Interviewer: The nanobody covers a patch of strands and neighbouring loops on a DUF503 domain-containing protein from Syntrophomonadaceae. Both chains are numbered sequentially, without antibody numbering.

The target is: MYVIYGHCELFLPYAANLKDKRMVIRSILDRLKKRINISALEIKYQDLWQRSMLGFAAVAASQTDLNLIREAVRSTLDLHLSEAEIIGLNFDIIPIISD

The starting nanobody is: QVQLQESGGGLVQAGGSLRLSCAASGNISNALFLGWYRQAPGKERELVASIFRQTKLFYADSVKGRFTISRDNAKNTVYLQMNSLKPEDTAVYYCAAYFTEPSSSNPRGGHLAEYWGQGTQVTVSS

Predicted structure:
């Protein structure tokens, strides 16, 4: 059993104002949360039009679940590539030790 | 680190033309994004024109067909040719460059570096 967490830095080349950026970010976060059970939000650059950093965390029961979570995050971001460029995407994994 | 300096602003009559230049102190050929922005008094800064990933051009609807972004990598300079100028084009114009850089604390994580010029005034009289 694992905790997987990480962050993604995004660049939005054509966002014209904060509303445009927030609309794209909300779409990404809403789609991701519909696909998997994950905590996700914007963690940096909330007031910048063309930059964002998303943070996320989830519990995984197996290596298969870890792979599904990583793929869901990447494929959700890939669906928005016309609006948001992936600058960096980082995952970390913490094993949950049972007594 | 890259420094950007705009030039070529000034006063011009409506219907006239100006060419803005943005001289970079470093290599811009690998920039993720090169852009011209403008900010009129009392308004938010807006993207006017850009080059994304070296080849993808963008123009704001208000300037399409009148403005042309270009660059000269040998001179490390970005240009904005502004034709058929209108009083509504009056603003301070800014040049910006965005680069991707690997993180020094996490080599697999990229991060964005952004650089801005100080701006050049364009005033279009009727």

What does that surface look like?

Designer: The target's strands present hydrophobic Phe11 and Ile87 among charged Glu9, Arg51 and Glu85, while its loops contribute Pro13, Tyr14, Trp49 and Gln50. The binder's Leu32, Phe33, Phe52, Tyr98 and Leu112 gather around Phe11. Its Arg53 pairs with Glu85 and its Glu114 with Arg51, and framework residues Tyr37 and Glu44 meet Gln50 and Trp49. All structures here come from models, and every effect on binding is predicted from them rather than measured.

Interviewer: The first step changes the binder with Phe52→Tyr in CDR2 and Thr100→Lys in CDR3. What happens?

Designer: Predicted binding is stronger, making this the best design so far. Tyr52 stays against the target's Pro13, trades Phe11 for Tyr14 and hydrogen-bonds to Glu85. Lys100 retains threonine's contact with Ile87, adding a salt bridge to Glu85 and a hydrogen bond to the Ile86 backbone. Both suit that acidic spot, so either could be responsible.

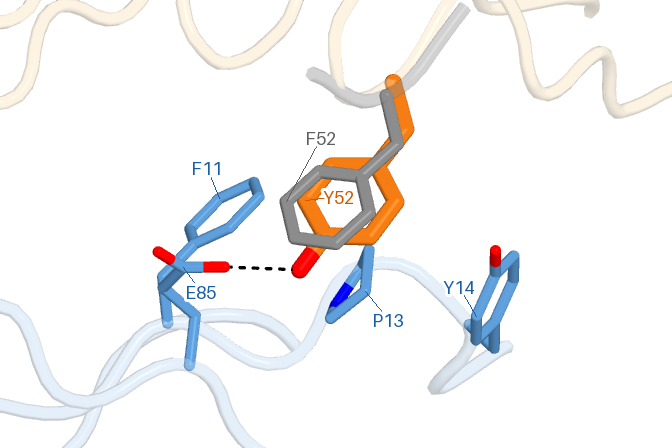
Phe52→Tyr beside the target's Phe11, Pro13, Tyr14 and Glu85, with the old side chain gray, the new one orange and target residues blue. These views use one predicted model apiece and draw its polar contacts as dashes; the text follows the consensus of the predictions, so the two can differ.

Interviewer: What about Arg108→Gly and Gly110→Phe, both in CDR3?

Designer: The predicted effect is about neutral, so neither is kept. Removing Arg108 takes a positive charge away from the target's Arg74 but sacrifices a backbone hydrogen bond with Leu89. Phe110 rests on Ile87, which glycine only grazes, while the binder's Asn106 loses its hydrogen bond to Asn90. Gains and losses may cancel.

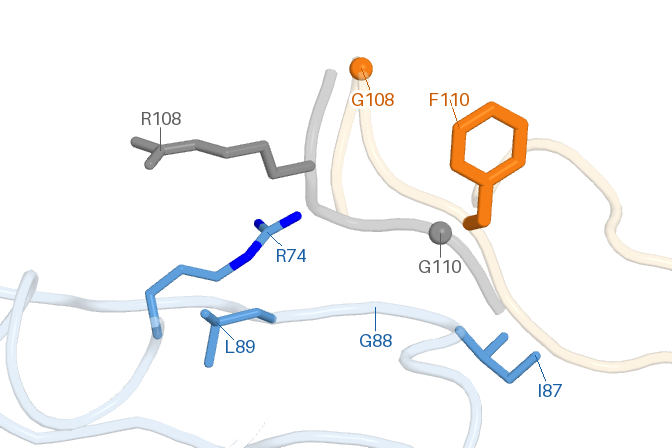
Arg108→Gly and Gly110→Phe with the target's Arg74, Ile87, Gly88 and Leu89.

Interviewer: How does Phe33→Trp in CDR1 fare with Lys100→Arg?

Designer: It scores below the best design so far and is dropped. Trp33 still covers the target's Phe11 and Pro13, and adds contact with Gln50 and a hydrogen bond to the Pro13 backbone. Arg100 preserves lysine's interactions and also bonds to the Ile87 backbone. These contacts don't explain the decline.

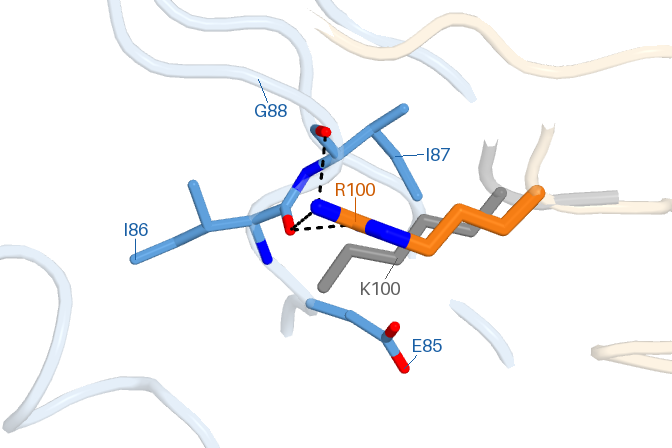
Lys100→Arg near the target's Glu85, Ile86, Ile87 and Gly88.

Interviewer: And Phe33→Tyr with Arg53→Phe in CDR2?

Designer: That pair is predicted to impair binding and is set aside. Tyr33 keeps the ring's packing and gains hydrogen bonds to the target's Gln50 and Pro13 backbone. Phe53, however, finds no lasting contact, whereas arginine forms a salt bridge with Glu85. Losing that charge pair is the likelier cause.

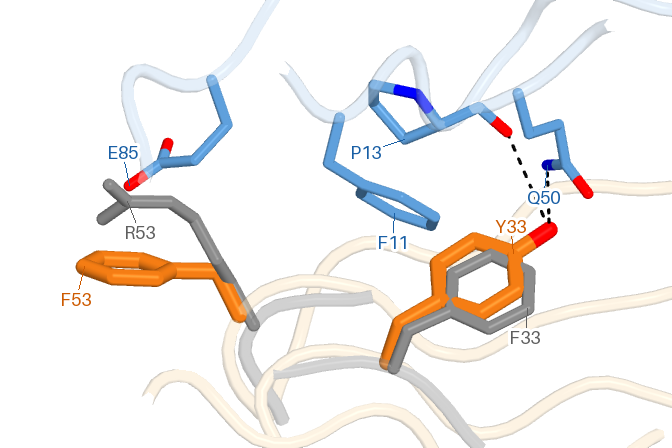
Phe33→Tyr and Arg53→Phe with the target's Phe11, Pro13, Gln50 and Glu85.

Interviewer: Within CDR3, what do Gly110→Leu and Leu112→Tyr do?

Designer: Predicted binding is much weaker, and the model cannot place this variant reliably. In the design we keep, Leu112 nestles among the target's Phe11, Arg51 and Ile87, with its backbone bonded to Glu9. Tyrosine may be too large there. Since position 110 has already accepted phenylalanine, I suspect 112 more.

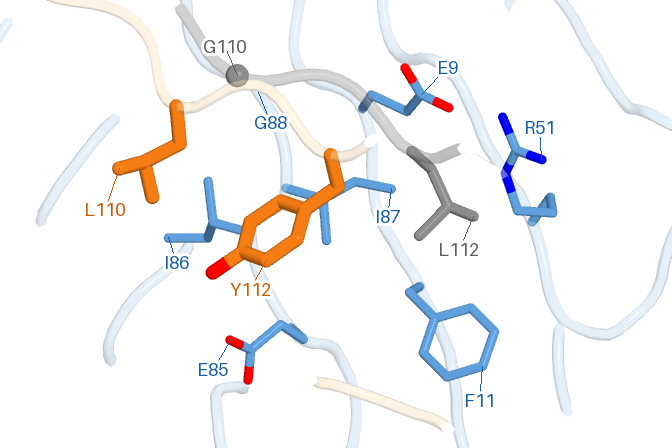
Gly110→Leu and Leu112→Tyr amid the target's Glu9, Phe11, Arg51, Ile87 and nearby residues.

Interviewer: Suppose Arg53→Lys comes with Gly109→Asp in CDR3.

Designer: Predicted binding is essentially unchanged, and the best design so far stands. Lys53 maintains the salt bridge to the target's Glu85, suggesting that either positive side chain serves. Asp109 hydrogen-bonds to His7 and touches Asn90, where glycine makes little contact, without an evident net benefit.

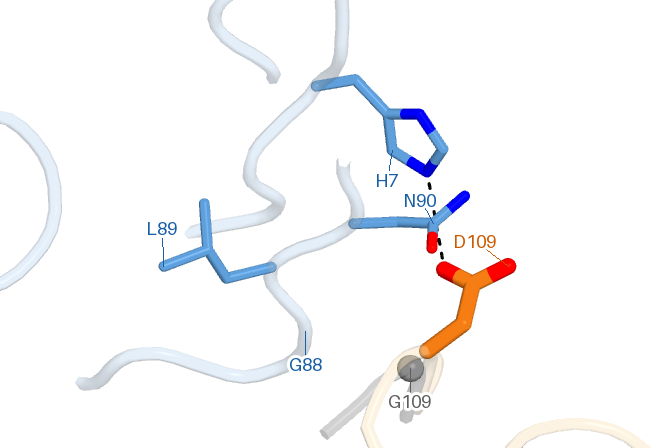
Gly109→Asp beside the target's His7, Gly88, Leu89 and Asn90.

Interviewer: What comes of Tyr52→Gln together with Tyr98→Gln in CDR3?

Designer: The predicted effect is strongly negative, so both tyrosines stay. Tyr52 lies against the target's Pro13 and Tyr14, and Tyr98 against Phe11. Glutamine can hydrogen-bond but lacks a ring's broad, nonpolar face. That is a plausible reason, although no dependable bound structure emerges to check it against.

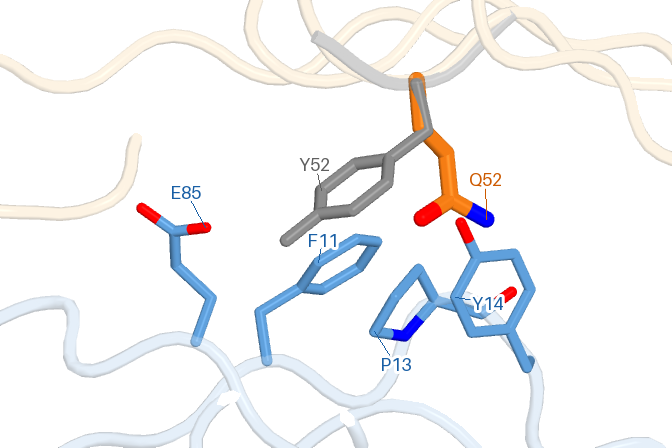
Tyr52→Gln, laid onto the earlier design's pose, with the target's Phe11, Pro13, Tyr14 and Glu85.

Interviewer: Take Lys100→Asp and Gly109→Gln. How do they compare?

Designer: They score far below the best design so far and are discarded. Asp100 still touches the target's Ile87, but puts a negative charge beside Glu85 in place of the salt bridge and loses the bond to Ile86. Gln109 hydrogen-bonds to His7, while the binder's Asn106 and Leu112 lose their bonds to Asn90 and Glu9. Charge repulsion is the leading suspect.

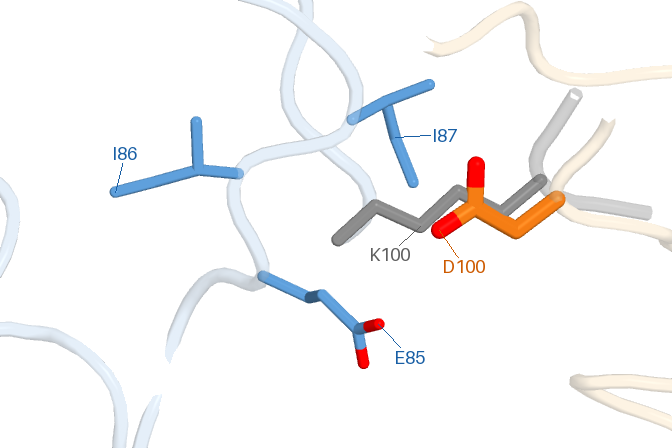
Lys100→Asp next to the target's Glu85, Ile86 and Ile87.

Interviewer: What is the result of Tyr98→Phe with Gly110→Asn?

Designer: These are predicted to improve binding, and both carry forward. Phe98 remains on the target's Phe11, so the hydroxyl appears dispensable. Asn110 brings a side chain onto Ile87. Elsewhere in the binder, Lys100 now also leans against Glu85, and Leu32 slips off Phe11. Closer packing may help, but neither mutation can be credited alone.

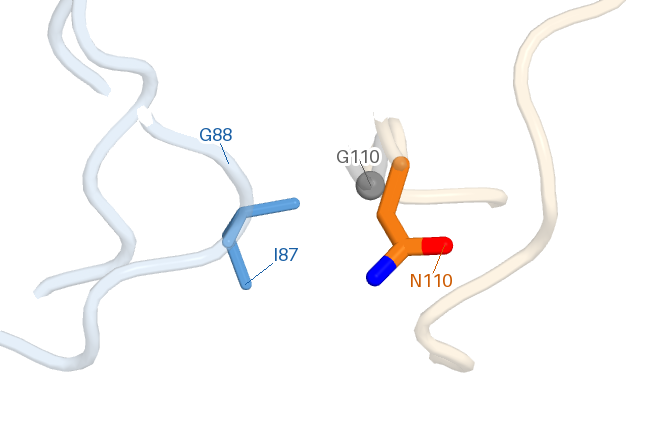
Gly110→Asn alongside the target's Ile87 and Gly88.

Interviewer: From there, what about Tyr52→Pro and Phe98→Ile?

Designer: Predicted binding is far weaker, with no trustworthy placement on the target, and neither mutation stays. The pair removes the ring covering the target's Pro13 and Tyr14, its hydrogen bond to Glu85, and the ring on Phe11. Both replacements are nonpolar, so hydrophobicity alone seems insufficient. Proline could also distort CDR2.

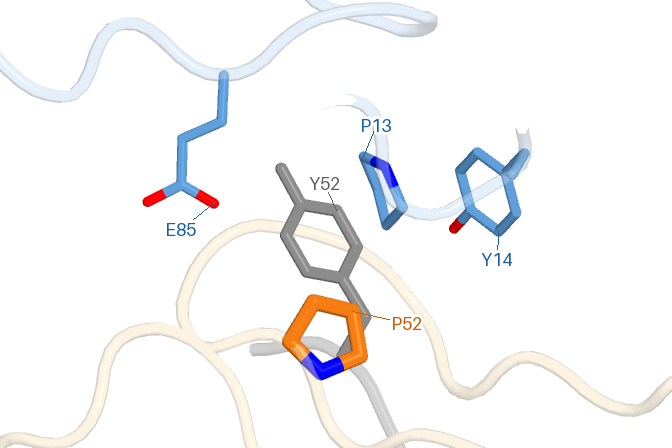
Tyr52→Pro near the target's Pro13, Tyr14 and Glu85.

Interviewer: How about Leu32→Lys in CDR1, paired with Tyr52→Ser?

Designer: They are predicted to impair binding severely and are left behind. Leu32 sits against the target's Glu85, so lysine might seem suitable, but the model settles on no clear arrangement. Serine is probably too short to replace tyrosine against Pro13 and Tyr14, which could mask whatever the lysine does.

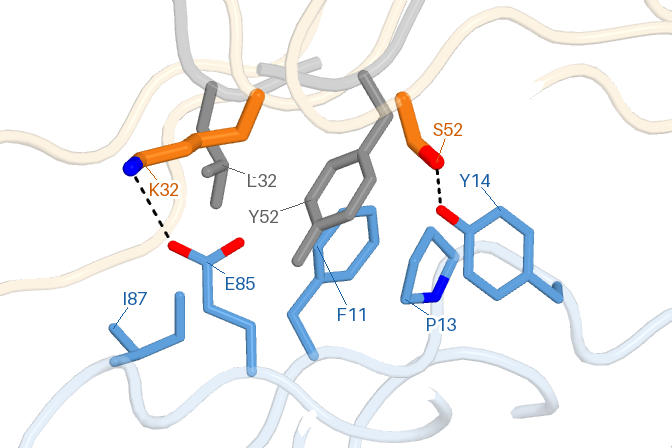
Leu32→Lys and Tyr52→Ser with the target's Phe11, Pro13, Tyr14, Glu85 and Ile87.

Interviewer: Where do Tyr52→Asn and the CDR3 mutation Asn106→Ala land?

Designer: Far below the best design so far, which we retain. Asn52 hydrogen-bonds to the target's Tyr14 but gives up tyrosine's packing and its bond to Glu85. Ala106 cannot make the hydrogen bond to Asn90. The binder also loses the Lys100 salt bridge and the Leu112 backbone bond to Glu9, so the disruption appears to spread.

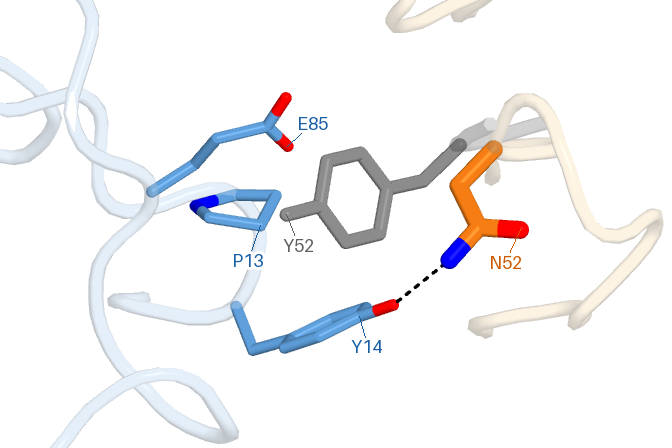
Tyr52→Asn facing the target's Pro13, Tyr14 and Glu85.

Interviewer: What if Phe33→Tyr is combined with Tyr52→Phe?

Designer: Predicted binding stays about level, and neither is adopted. Tyr33 again adds hydrogen bonds to the target's Gln50 and Pro13 backbone. Phe52 loses the Glu85 hydrogen bond and shifts from Tyr14 to Phe11, while still touching Pro13 and Glu85. The effects may offset each other, or the rings may matter more than their hydroxyls.

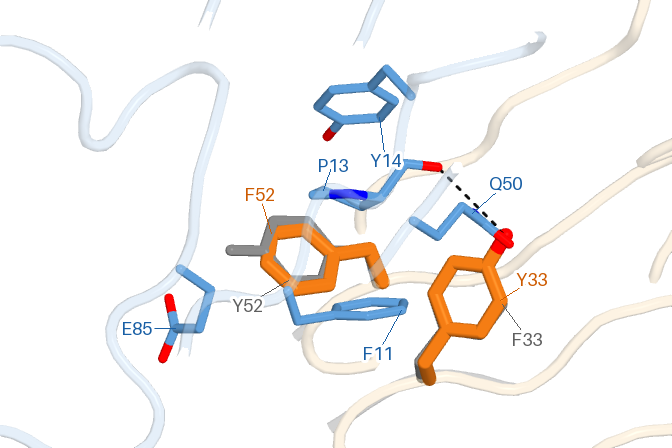
Phe33→Tyr and Tyr52→Phe with the target's Phe11, Pro13, Tyr14, Gln50 and Glu85.

Interviewer: And Phe58→Lys in CDR2 with Gly109→Leu?

Designer: The predicted effect is positive, giving a new best design so far. Lys58 lies along the target's Tyr14, as phenylalanine does, and adds a hydrogen bond to its backbone. Leu109 spreads across Gly88, Leu89 and Asn90, a stretch that glycine hardly reaches. Either the new bond or the added coverage could account for the gain.

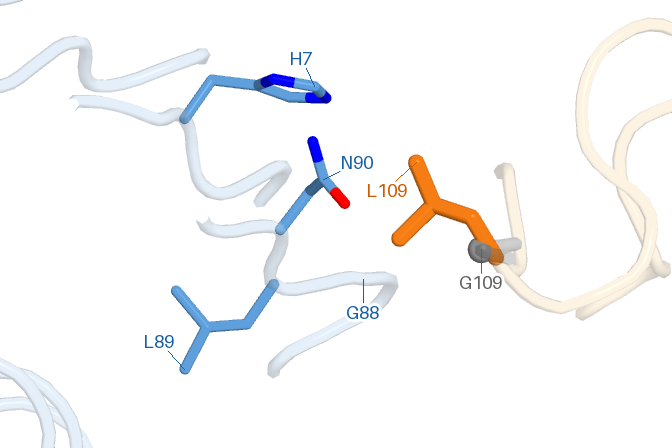
Gly109→Leu near the target's His7, Gly88, Leu89 and Asn90.

Interviewer: What does a step with Tyr52→Met and His111→Met in CDR3 give?

Designer: Weaker predicted binding, so it is not carried forward. Met52 touches the target's Pro13 and Glu85 but loses Phe11, Tyr14 and the hydrogen bond. The binder's Lys58 also loses its bond to Tyr14, and Leu109 its contact with Leu89. Position 111 only brushes Glu9 and Ile87 either way, which points toward the missing ring.

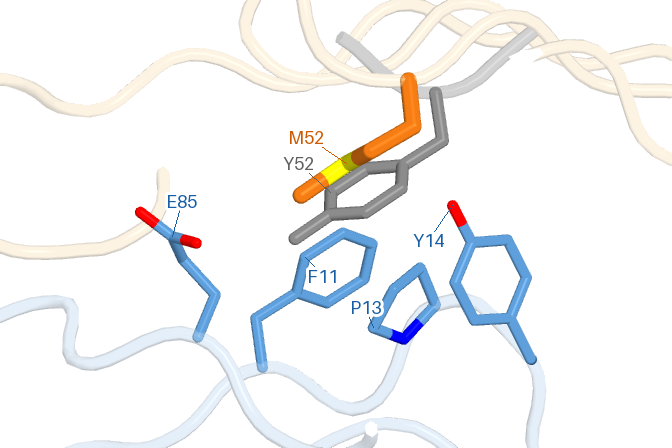
Tyr52→Met with the target's Phe11, Pro13, Tyr14 and Glu85.

Interviewer: How do Phe33→Leu and Asn106→Leu turn out?

Designer: They score below the best design so far and are not kept. Leu33 reaches the target's Phe11 but no longer Pro13, and the binder's Lys100 packs less against Glu85. Position 106 now has only marginal contact with Asn90, whichever residue it holds, so reduced coverage at 33 seems the better explanation.

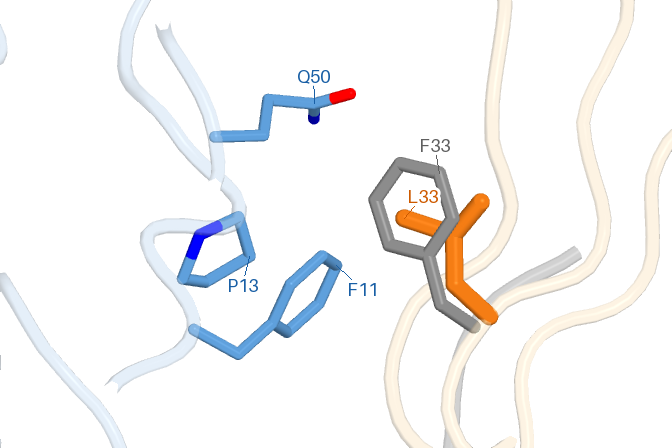
Phe33→Leu beside the target's Phe11, Pro13 and Gln50.

Interviewer: What happens with Phe33→Val and Leu112→Arg?

Designer: The predicted effect is sharply negative, and we keep neither. Valine is probably too small to span the target's Phe11 and Pro13, while arginine would bring a positive charge to a largely hydrophobic site beside Arg51. Both ideas are tentative, because the variant's position on the target is uncertain.

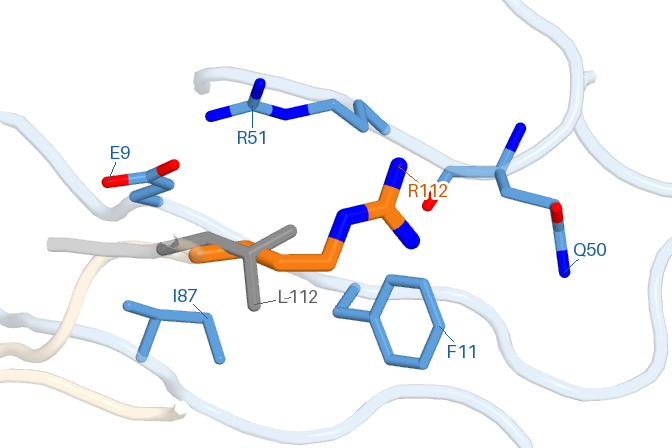
Leu112→Arg, laid onto the earlier design's pose, with the target's Glu9, Phe11, Gln50, Arg51 and Ile87.

Interviewer: Which design is best overall?

Designer: The one carrying Phe52→Tyr, Phe58→Lys, Tyr98→Phe, Thr100→Lys, Gly109→Leu and Gly110→Asn. Its predicted binding is much stronger than the starting nanobody's, and its interface is modelled with confidence.

Its sequence is: QVQLQESGGGLVQAGGSLRLSCAASGNISNALFLGWYRQAPGKERELVASIYRQTKLKYADSVKGRFTISRDNAKNTVYLQMNSLKPEDTAVYYCAAFFKEPSSSNPRLNHLAEYWGQGTQVTVSS

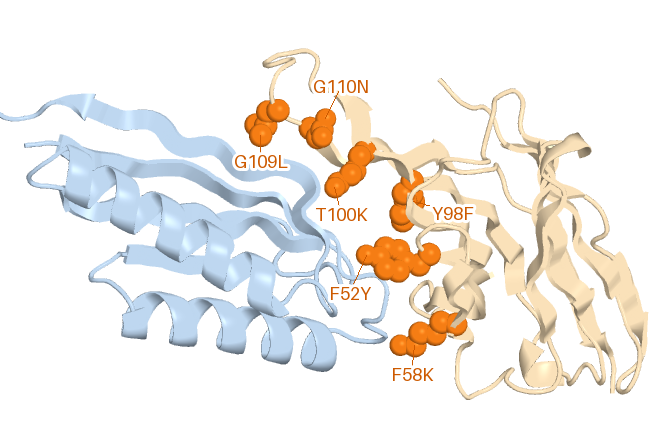
The whole final complex, with the target pale blue, the binder pale orange and side chains that differ from the start as orange spheres.

Interviewer: So what does this target want from a binder?

Designer: The predictions favor aromatic rings at binder positions 33, 52 and 98, covering the target's Phe11, Pro13 and Tyr14, with leucine at 112 among Phe11, Arg51 and Ile87. They favor positive side chains at 53 and 100 facing Glu85, and the best design retains Glu114 opposite Arg51. Around the edges, Lys58 reaches the Tyr14 backbone, while Leu109 and Asn110 cover the strand from Ile87 to Asn90.

Because mutations come in pairs, individual roles remain inferences. Still, the predictions argue against giving up those rings, putting a negative charge at 100, removing the positive one at 53, or placing tyrosine or arginine at 112. Extra hydrogen bonds alone do not reliably improve predicted binding, so preserve the aromatic packing and charge pairs first.